Side-chain changes in an antibody against olivetolic acid cyclase

A proline near the start of a helix marked the middle of this site on olivetolic acid cyclase from Cannabis sativa, and both chains of the starting antibody Fv touched it. All structures and outcomes described here were computed, with a model scoring each interface, and none was measured.

Target sequence: MAVKHLIVLKFKDEITEAQKEEFFKTYVNLVNIIPAMKDVYWGKDVTQKNKEEGYTHIVEVTFESVETIQDYIIHPAHVGFGDVYRSFWEKLLIFDYTPRK

Starting Fv: VH: QVQLVESGGGVVRPGRSLRLSCAASGFTLGPYMMNWVRQAPGKGLEWVAYISNYMGIIYYRDSVKGRFTISRDDSKNTLYLQMNSLRTEDTAVYYCARTNYYVDSSNIYIPLMLVWGLGTTVTVSS VL: DIVMTQSPLSLSVTPGEPASISCRSSQSVSPRNGYVLLDWYLQKPGHSPQLLIYLGSNRASGVPDRFSGSGSGTEYTLKISRVEAEDVGVYYCMQNGYFPLTFGQGTKLEIK

Structure prediction before any mutation:
């Protein structure tokens, strides 16, 4: 069963728009190195219905299964991305689900 | 200049413990993912474990899970491998290796084991 | 676990002649967009391993251009266009697209 991995994030106030673009470009490119990642999309919150929480951006990654999410989590490129870019975000909300109709 | 030096190897009987150390010089250990890789006598290379400092992620090969503990002390610039319940099949030269991130023209971080230690020998025999 | 199978396991070459080492993976380590999640290492006698080739075909810093890597899918090759005495040692392929990270058995290169 395909699984959607959602990352909702708030950047620290000092992070510029150019730095945010670098962050997402670098993250999206992980799909080229981490076989478990099937698709990656990201975007900015367009309706801001949750503005009191401060989250502004979302990433969506598709995995073939829950088991392949673990492969991604421990992958050296994902860990390295986190080690380099952890200082950019203030907080994350992560949600994994199997799409249903 | 940049160097990793392992120590703490020796000859022990099955069921005993050893603690390996990997001392880094010429660079600060903290920002790097670190690995242990071993090589049994006359055999090939076998990856054992890695540790990330910032993300706190640790991963072991199945055959050492629950027996080995990788850790680091960044204030001492040193990586460790605590090896408990040693078995004869753990006999090997143990290397530590630093993962560097090469950033290519597409801004992709490529994890490479570029810096290897000198190795320390662990022999587990009756 | 992805099994990496090297051939030959031993190779004896006259200096100045070419050498070729194959590495086969039990599943593809070339997931997409031209990336090849396979590295080559050389372990010279009495030394620790050193990286030669990363991502299938890129030479590590200081590696002579007589070394080249190629392949995709499940089949990969390291070539040495002209073997020199300093090239003796054991060559390993390693995949880094799936955990655990796995090496081939090694190919020992000797000079005739």
């Amino acid at each position: 069963m395909a699984v959607k991995h959602l990352i909702v994030l708030k950047f620290k106030d000092e992070i510029t728009e150019a730095q945010k673009e670098e962050f997402f470009k670098t993250y999206v490119n992980l799909v080229n190195i981490i076989p478990a990642m099937k698709d990656v999309y990201w975007g900015k919150d367009v309706t801001q219905k949750n503005k009191e929480e401060g989250y502004t951006h979302i990433v969506e990654v598709t995995f073939e299964s829950v088991e392949t999410i673990q492969d991604y989590i421990i992958h050296p490129a994902h860990v390295g991305f986190g080690d380099v870019y952890r200082s950019f975000w203030e907080k994350l909300l992560i949600f994994d689900y199997t799409p249903r109709k | 200049q940049v160097q990793l030096v392992e120590s703490g190897g020796g000859v022990v009987r099955p069921g005993r413990s050893l603690r390996l150390s990997c001392a880094a010089s010429g660079f600060t250990l903290g920002p790097y993912m670190m690995n242990w890789v071993r090589q049994a006598p006359g055999k090939g290379l076998e990856w054992v474990a890695y540790i990330s400092n910032y993300m706190g992620i640790i991963y072991y090969r199945d055959s050492v899970k629950g027996r080995f503990t990788i850790s680091r002390d960044d204030s001492k610039n040193t990586l460790y491998l605590q090896m408990n319940s040693l078995r004869t099949e753990d006999t090997a030269v143990y290397y530590c290796a630093r993962t560097n991130y090469y950033v290519d023209s597409s801004n992709i971080y490529i994890p490479l084991m570029l810096v290897w230690g000198l190795g320390t020998t662990v022999t587990v025999s009756s | 676990d992805i099994v990496m199978t090297q051939s030959p396991l031993s190779l004896s070459v006259t200096p100045g002649e070419p050498a070729s080492i194959s590495c086969r993976s039990s599943q593809s380590v070339s997931p997409r967009n031209g990336y090849v999640l396979l590295d080559w290492y050389l372990q010279k006698p009495g030394h620790s391993p050193q990286l030669l080739i990363y991502l299938g075909s890129n030479r590590a810093s200081g590696v002579p251009d007589r070394f080249s890597g190629s392949g995709s899918g499940t089949e990969y090759t390291l070539k040495i266009s002209r073997v020199e005495a300093e090239d003796v040692g054991v060559y390993y392929c390693m995949q880094n697209g799936y955990f655990p990270l796995t090496f081939g058995q090694g190919t020992k290169l000797e000079i005739k």

Residues are numbered sequentially along each chain, without an antibody numbering scheme, making that proline target P76. The heavy-chain loops mainly covered target I73 to R86 and reached across to T26 and N29, while light-chain CDR-L1 lay along target V31 to K38.

1. Heavy-chain Y109L scored far above the starting design. In CDR-H3, tyrosine had rested against target T26, V84 and Y85. Leucine kept the first two and added target A77, G80 and F81, suggesting that a compact aliphatic side chain fitted this helix face better. Nearby, heavy-chain Y101 gained a hydrogen bond to target D83. This became the working design.

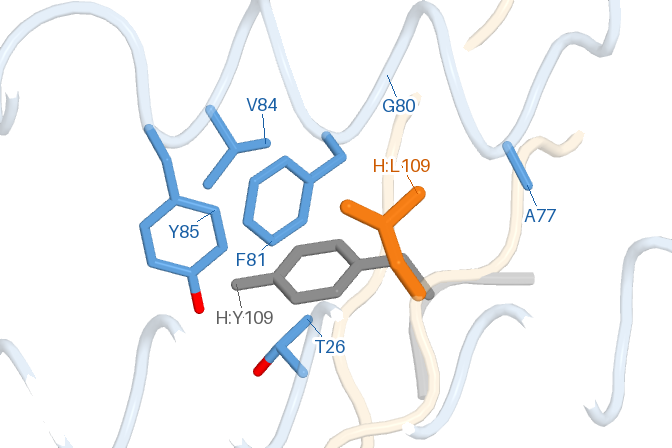
Heavy-chain Y109L, with the old side chain in gray, the new one in orange, and target T26, A77, G80, F81, V84 and Y85 in blue. Here and below, any dashes link polar atoms that lie close in one sampled model; a bond that most other predictions lack is treated as absent in the text.

2. Heavy-chain P111W scored about level with the working design and was not kept. Tryptophan preserved this CDR-H3 proline's contacts with target P76 and A77 and also reached I33. However, heavy-chain M33 lost its packing on target P76 and V79, and heavy-chain Y50 its hydrogen bond to the target I74 backbone, so gains and losses may have cancelled.

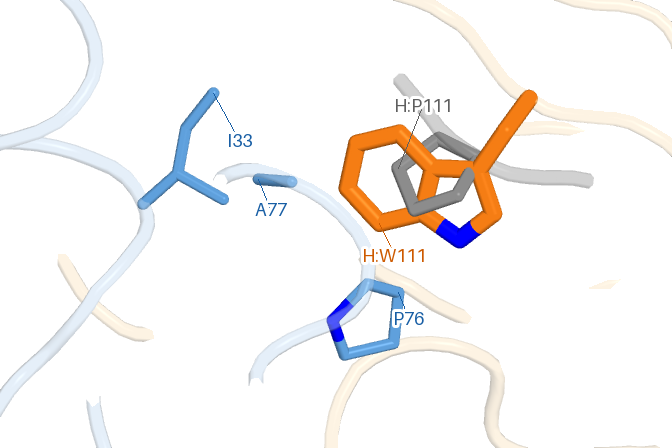
Heavy-chain P111W beside target I33, P76 and A77.

3. With light-chain N96S, the score fell far below the working design's. This CDR-L3 position only grazed the target, at H75 before and P76 afterward. Across the interface, heavy-chain Y50 and Y101 lost their hydrogen bonds to target I74 and D83, though other bonds formed. The direct contacts did not explain the drop; asparagine, which was retained, may have supported the loop's shape.

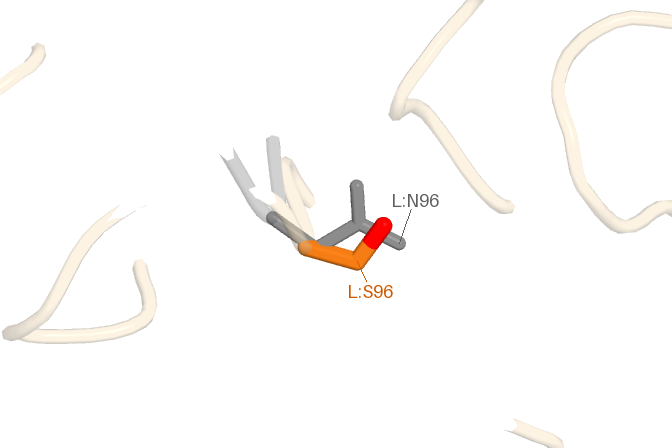
Light-chain N96S, with the old binder laid onto the new pose and no target residue close enough to draw.

4. Heavy-chain M33L left the score essentially unchanged. Both side chains lay against target P76 and V79, so this nonpolar patch seemed to accept either of these similarly sized hydrophobic residues from CDR-H1. The working design kept methionine.

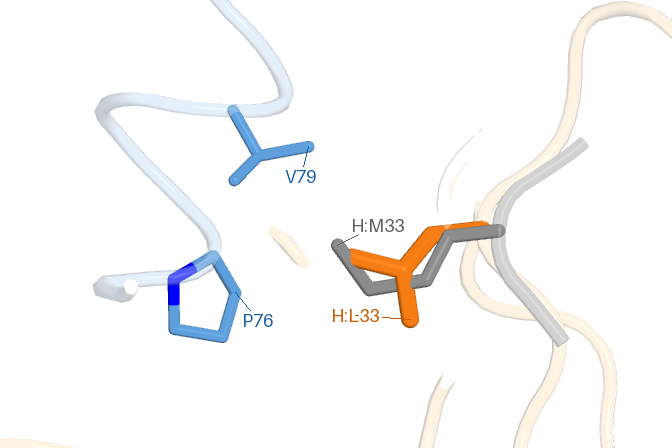
Heavy-chain M33L with target P76 and V79.

5. Heavy-chain Y101F scored above the working design and was carried forward. The CDR-H3 tyrosine had contacted target G80, D83 and V84 and hydrogen-bonded to D83. Phenylalanine gave up that bond and settled against target V79, G80 and D83. Glycine leaves a helix surface open to a flat ring, and that fit probably mattered more than a polar bond competing with water.

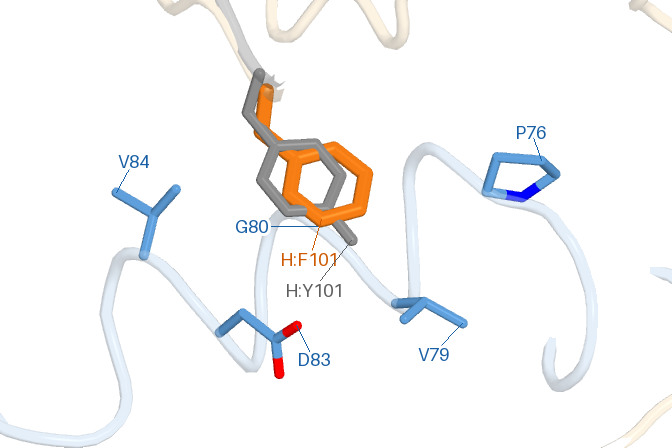
Heavy-chain Y101F near target P76, V79, G80, D83 and V84.

6. Heavy-chain P111V scored far below the working design and was dropped. Valine touched target P76 and A77, as proline had, and added I33. Tryptophan had reached the same residues without penalty, so these contacts did not explain the result. Valine's branching close to the backbone may have disturbed CDR-H3, where heavy-chain F101 lost contact with target D83 and heavy-chain S106 lost its backbone hydrogen bond to target N29.

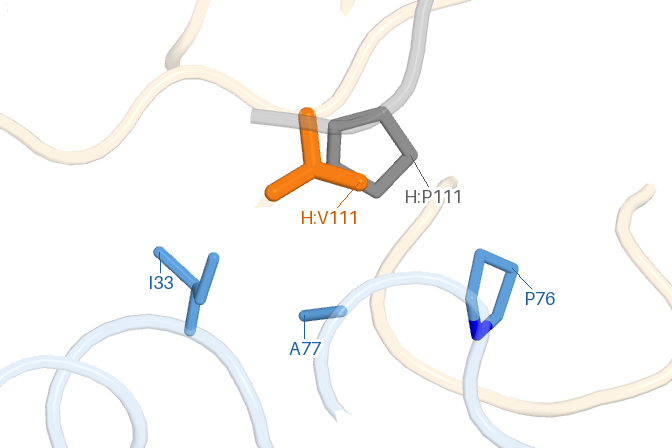
Heavy-chain P111V beside target I33, P76 and A77.

7. Light-chain N33S + F99H scored above the working design and replaced it. In CDR-L1, asparagine had hydrogen-bonded to target N32, whereas serine made no lasting contact. In CDR-L3, histidine kept phenylalanine's contact with target I74 but not P76, which heavy-chain Y50 now touched. Since both positions shed contacts, the benefit may have come from neighbors resettling, and neither change could be credited alone.

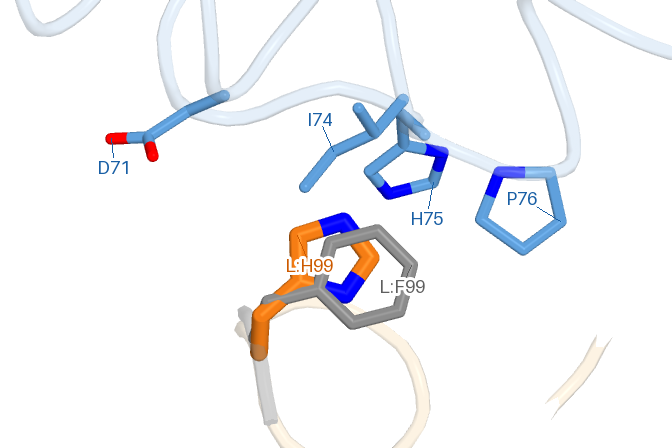
Light-chain F99H with target D71, I74, H75 and P76.

8. Light-chain Y35F edged slightly above the working design and was kept. This CDR-L1 ring stayed against target N32 and now also met I33. Removing the hydroxyl plausibly let it sit closer to the nonpolar isoleucine.

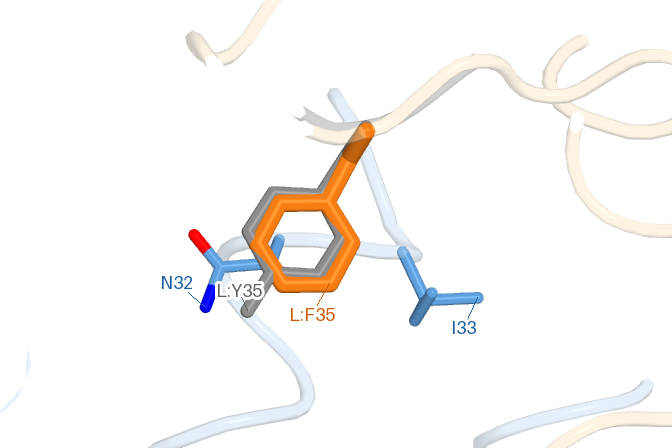
Light-chain Y35F beside target N32 and I33.

9. Heavy-chain P31T + N107G scored below the working design, and both changes were discarded. Position 31, in CDR-H1, only brushed target D83 in either form. In CDR-H3, glycine preserved the backbone hydrogen bond to target N29 but lost asparagine's packing against target K25 and T26 and its hydrogen bond to T26. That missing side chain was a plausible cause, although replacing a proline or adding a glycine can also loosen a loop, and neither change was tested alone.

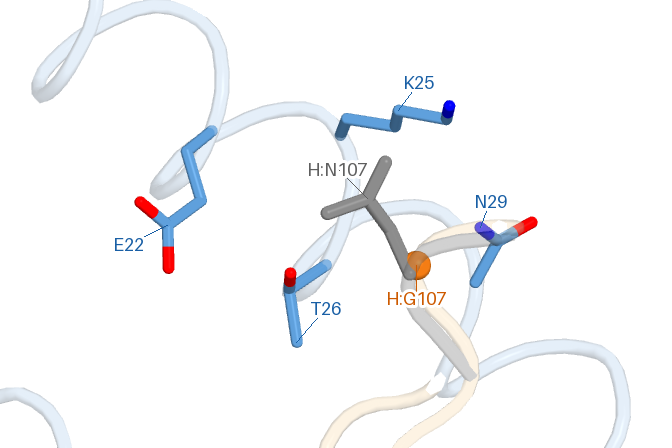
Heavy-chain N107G near target E22, K25, T26 and N29.

10. Heavy-chain N107S + light-chain G97L scored far below the working design and was set aside. Serine kept asparagine's contacts except the hydrogen bond to target T26. Leucine, in CDR-L3, preserved glycine's backbone bond to target H75 and added contact with P35. Meanwhile, heavy-chain F101 came away from target V79 and D83. The lost bond, the added bulk or both may have shifted the fit.

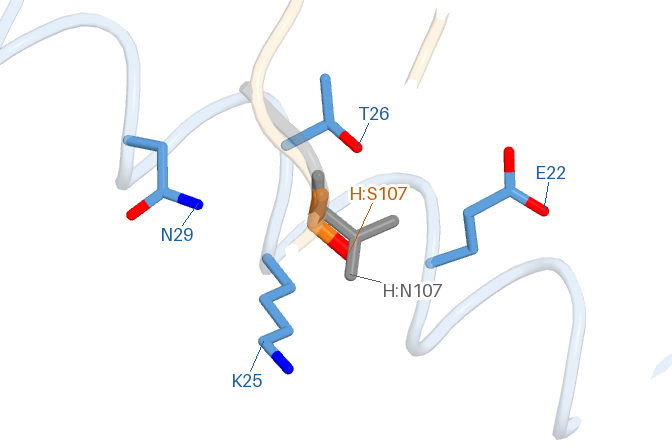
Heavy-chain N107S with target E22, K25, T26 and N29.

11. Light-chain R32K came in slightly below the working design, so arginine stayed. From CDR-L1, it had hydrogen-bonded to the backbone of target V31, P35 and M37, despite the like charge of target K38 nearby. Lysine simply lay against target V31 and N32. Arginine's broad guanidinium group can bridge several carbonyls, which probably gave it the small advantage.

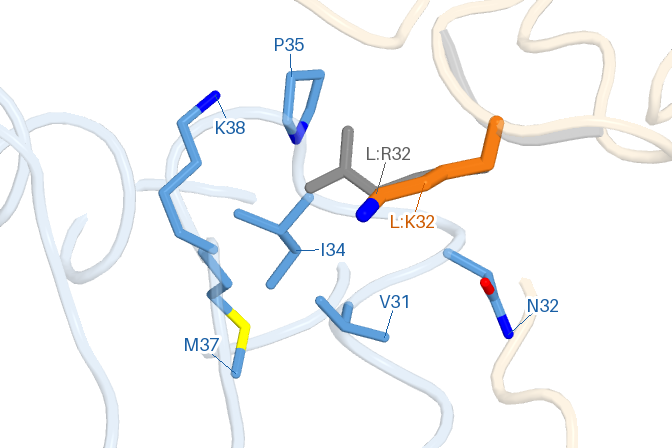
Light-chain R32K among target V31, N32, I34, P35, M37 and K38.

12. Heavy-chain N107L scored on a par with the working design and was not adopted. Leucine lost the hydrogen bond to target T26, kept the backbone bond to N29, and extended the packing from target K25 and T26 to E22. The side-chain bond therefore appeared replaceable, at least when extra packing came with the change.

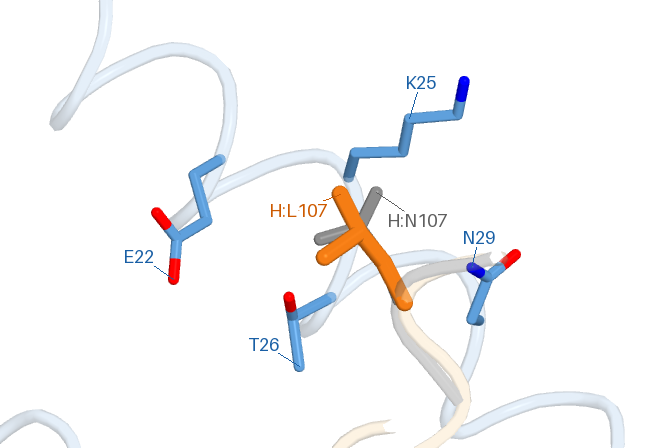
Heavy-chain N107L beside target E22, K25, T26 and N29.

13. For heavy-chain N107S + light-chain F35I, the score was far below the working design's, and neither change was kept. Serine again lacked the bond to target T26, while isoleucine touched target N32 but lost the ring's contact with I33. As in design 10, heavy-chain F101 left target V79 and D83. The repetition cast suspicion on the shared serine, but it was never tested without a light-chain change.

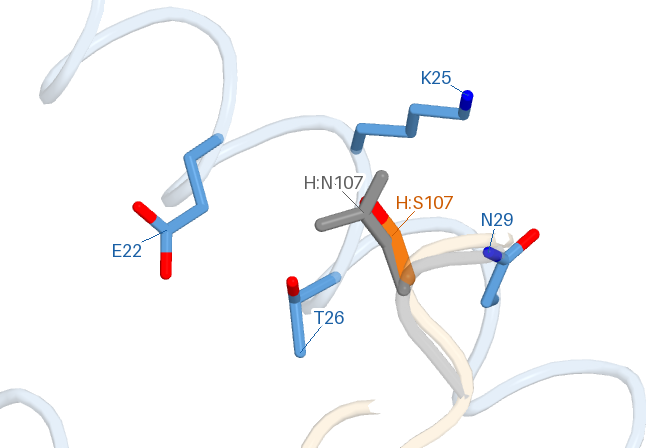
Heavy-chain N107S near target E22, K25, T26 and N29.

14. Heavy-chain I57L scored below the working design and was not kept. In CDR-H2, isoleucine had spanned target I74 and V79, whereas leucine touched only I73. The two are equal in size, so the position of the branch probably determined the fit.

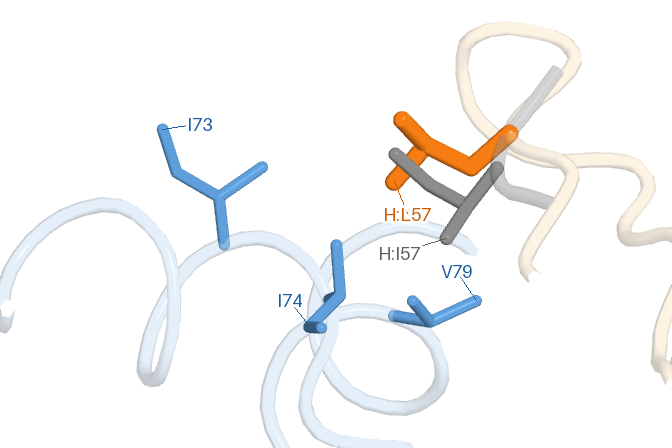
Heavy-chain I57L with target I73, I74 and V79.

The best overall was design 8, which carried heavy-chain Y101F + Y109L and light-chain N33S + Y35F + F99H. It scored far above the start, and its interface was predicted with confidence.

Final Fv: VH: QVQLVESGGGVVRPGRSLRLSCAASGFTLGPYMMNWVRQAPGKGLEWVAYISNYMGIIYYRDSVKGRFTISRDDSKNTLYLQMNSLRTEDTAVYYCARTNFYVDSSNILIPLMLVWGLGTTVTVSS VL: DIVMTQSPLSLSVTPGEPASISCRSSQSVSPRSGFVLLDWYLQKPGHSPQLLIYLGSNRASGVPDRFSGSGSGTEYTLKISRVEAEDVGVYYCMQNGYHPLTFGQGTKLEIK

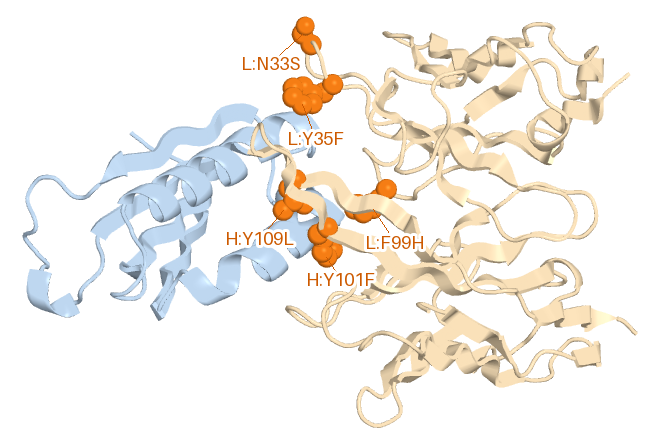
The whole final complex, with the target in pale blue, the binder in pale orange, and side chains that differ from the start as orange spheres.

The predictions favored closely fitted nonpolar side chains along the target helix that ran from P76. These included leucine at heavy-chain 109, the largest gain, phenylalanine at heavy-chain 101 over target G80, and isoleucine at heavy-chain 57 against target I74 and V79. Methionine or leucine served at heavy-chain 33, proline or tryptophan at 111, and asparagine or leucine at 107. Along target V31 to M37, the predictions leaned slightly toward arginine at light-chain 32 for backbone hydrogen bonds and phenylalanine at light-chain 35 for packing. Light-chain S33 and H99 were favored as a pair.

The predictions argued strongly against heavy-chain P111V and light-chain N96S, and plainly against heavy-chain I57L. Heavy-chain P31T + N107G also fared badly, as did heavy-chain N107S with light-chain G97L or F35I, though only the combinations were tested. Overall, predicted binding seemed to depend more on side-chain shape and well-seated loops than on keeping every hydrogen bond.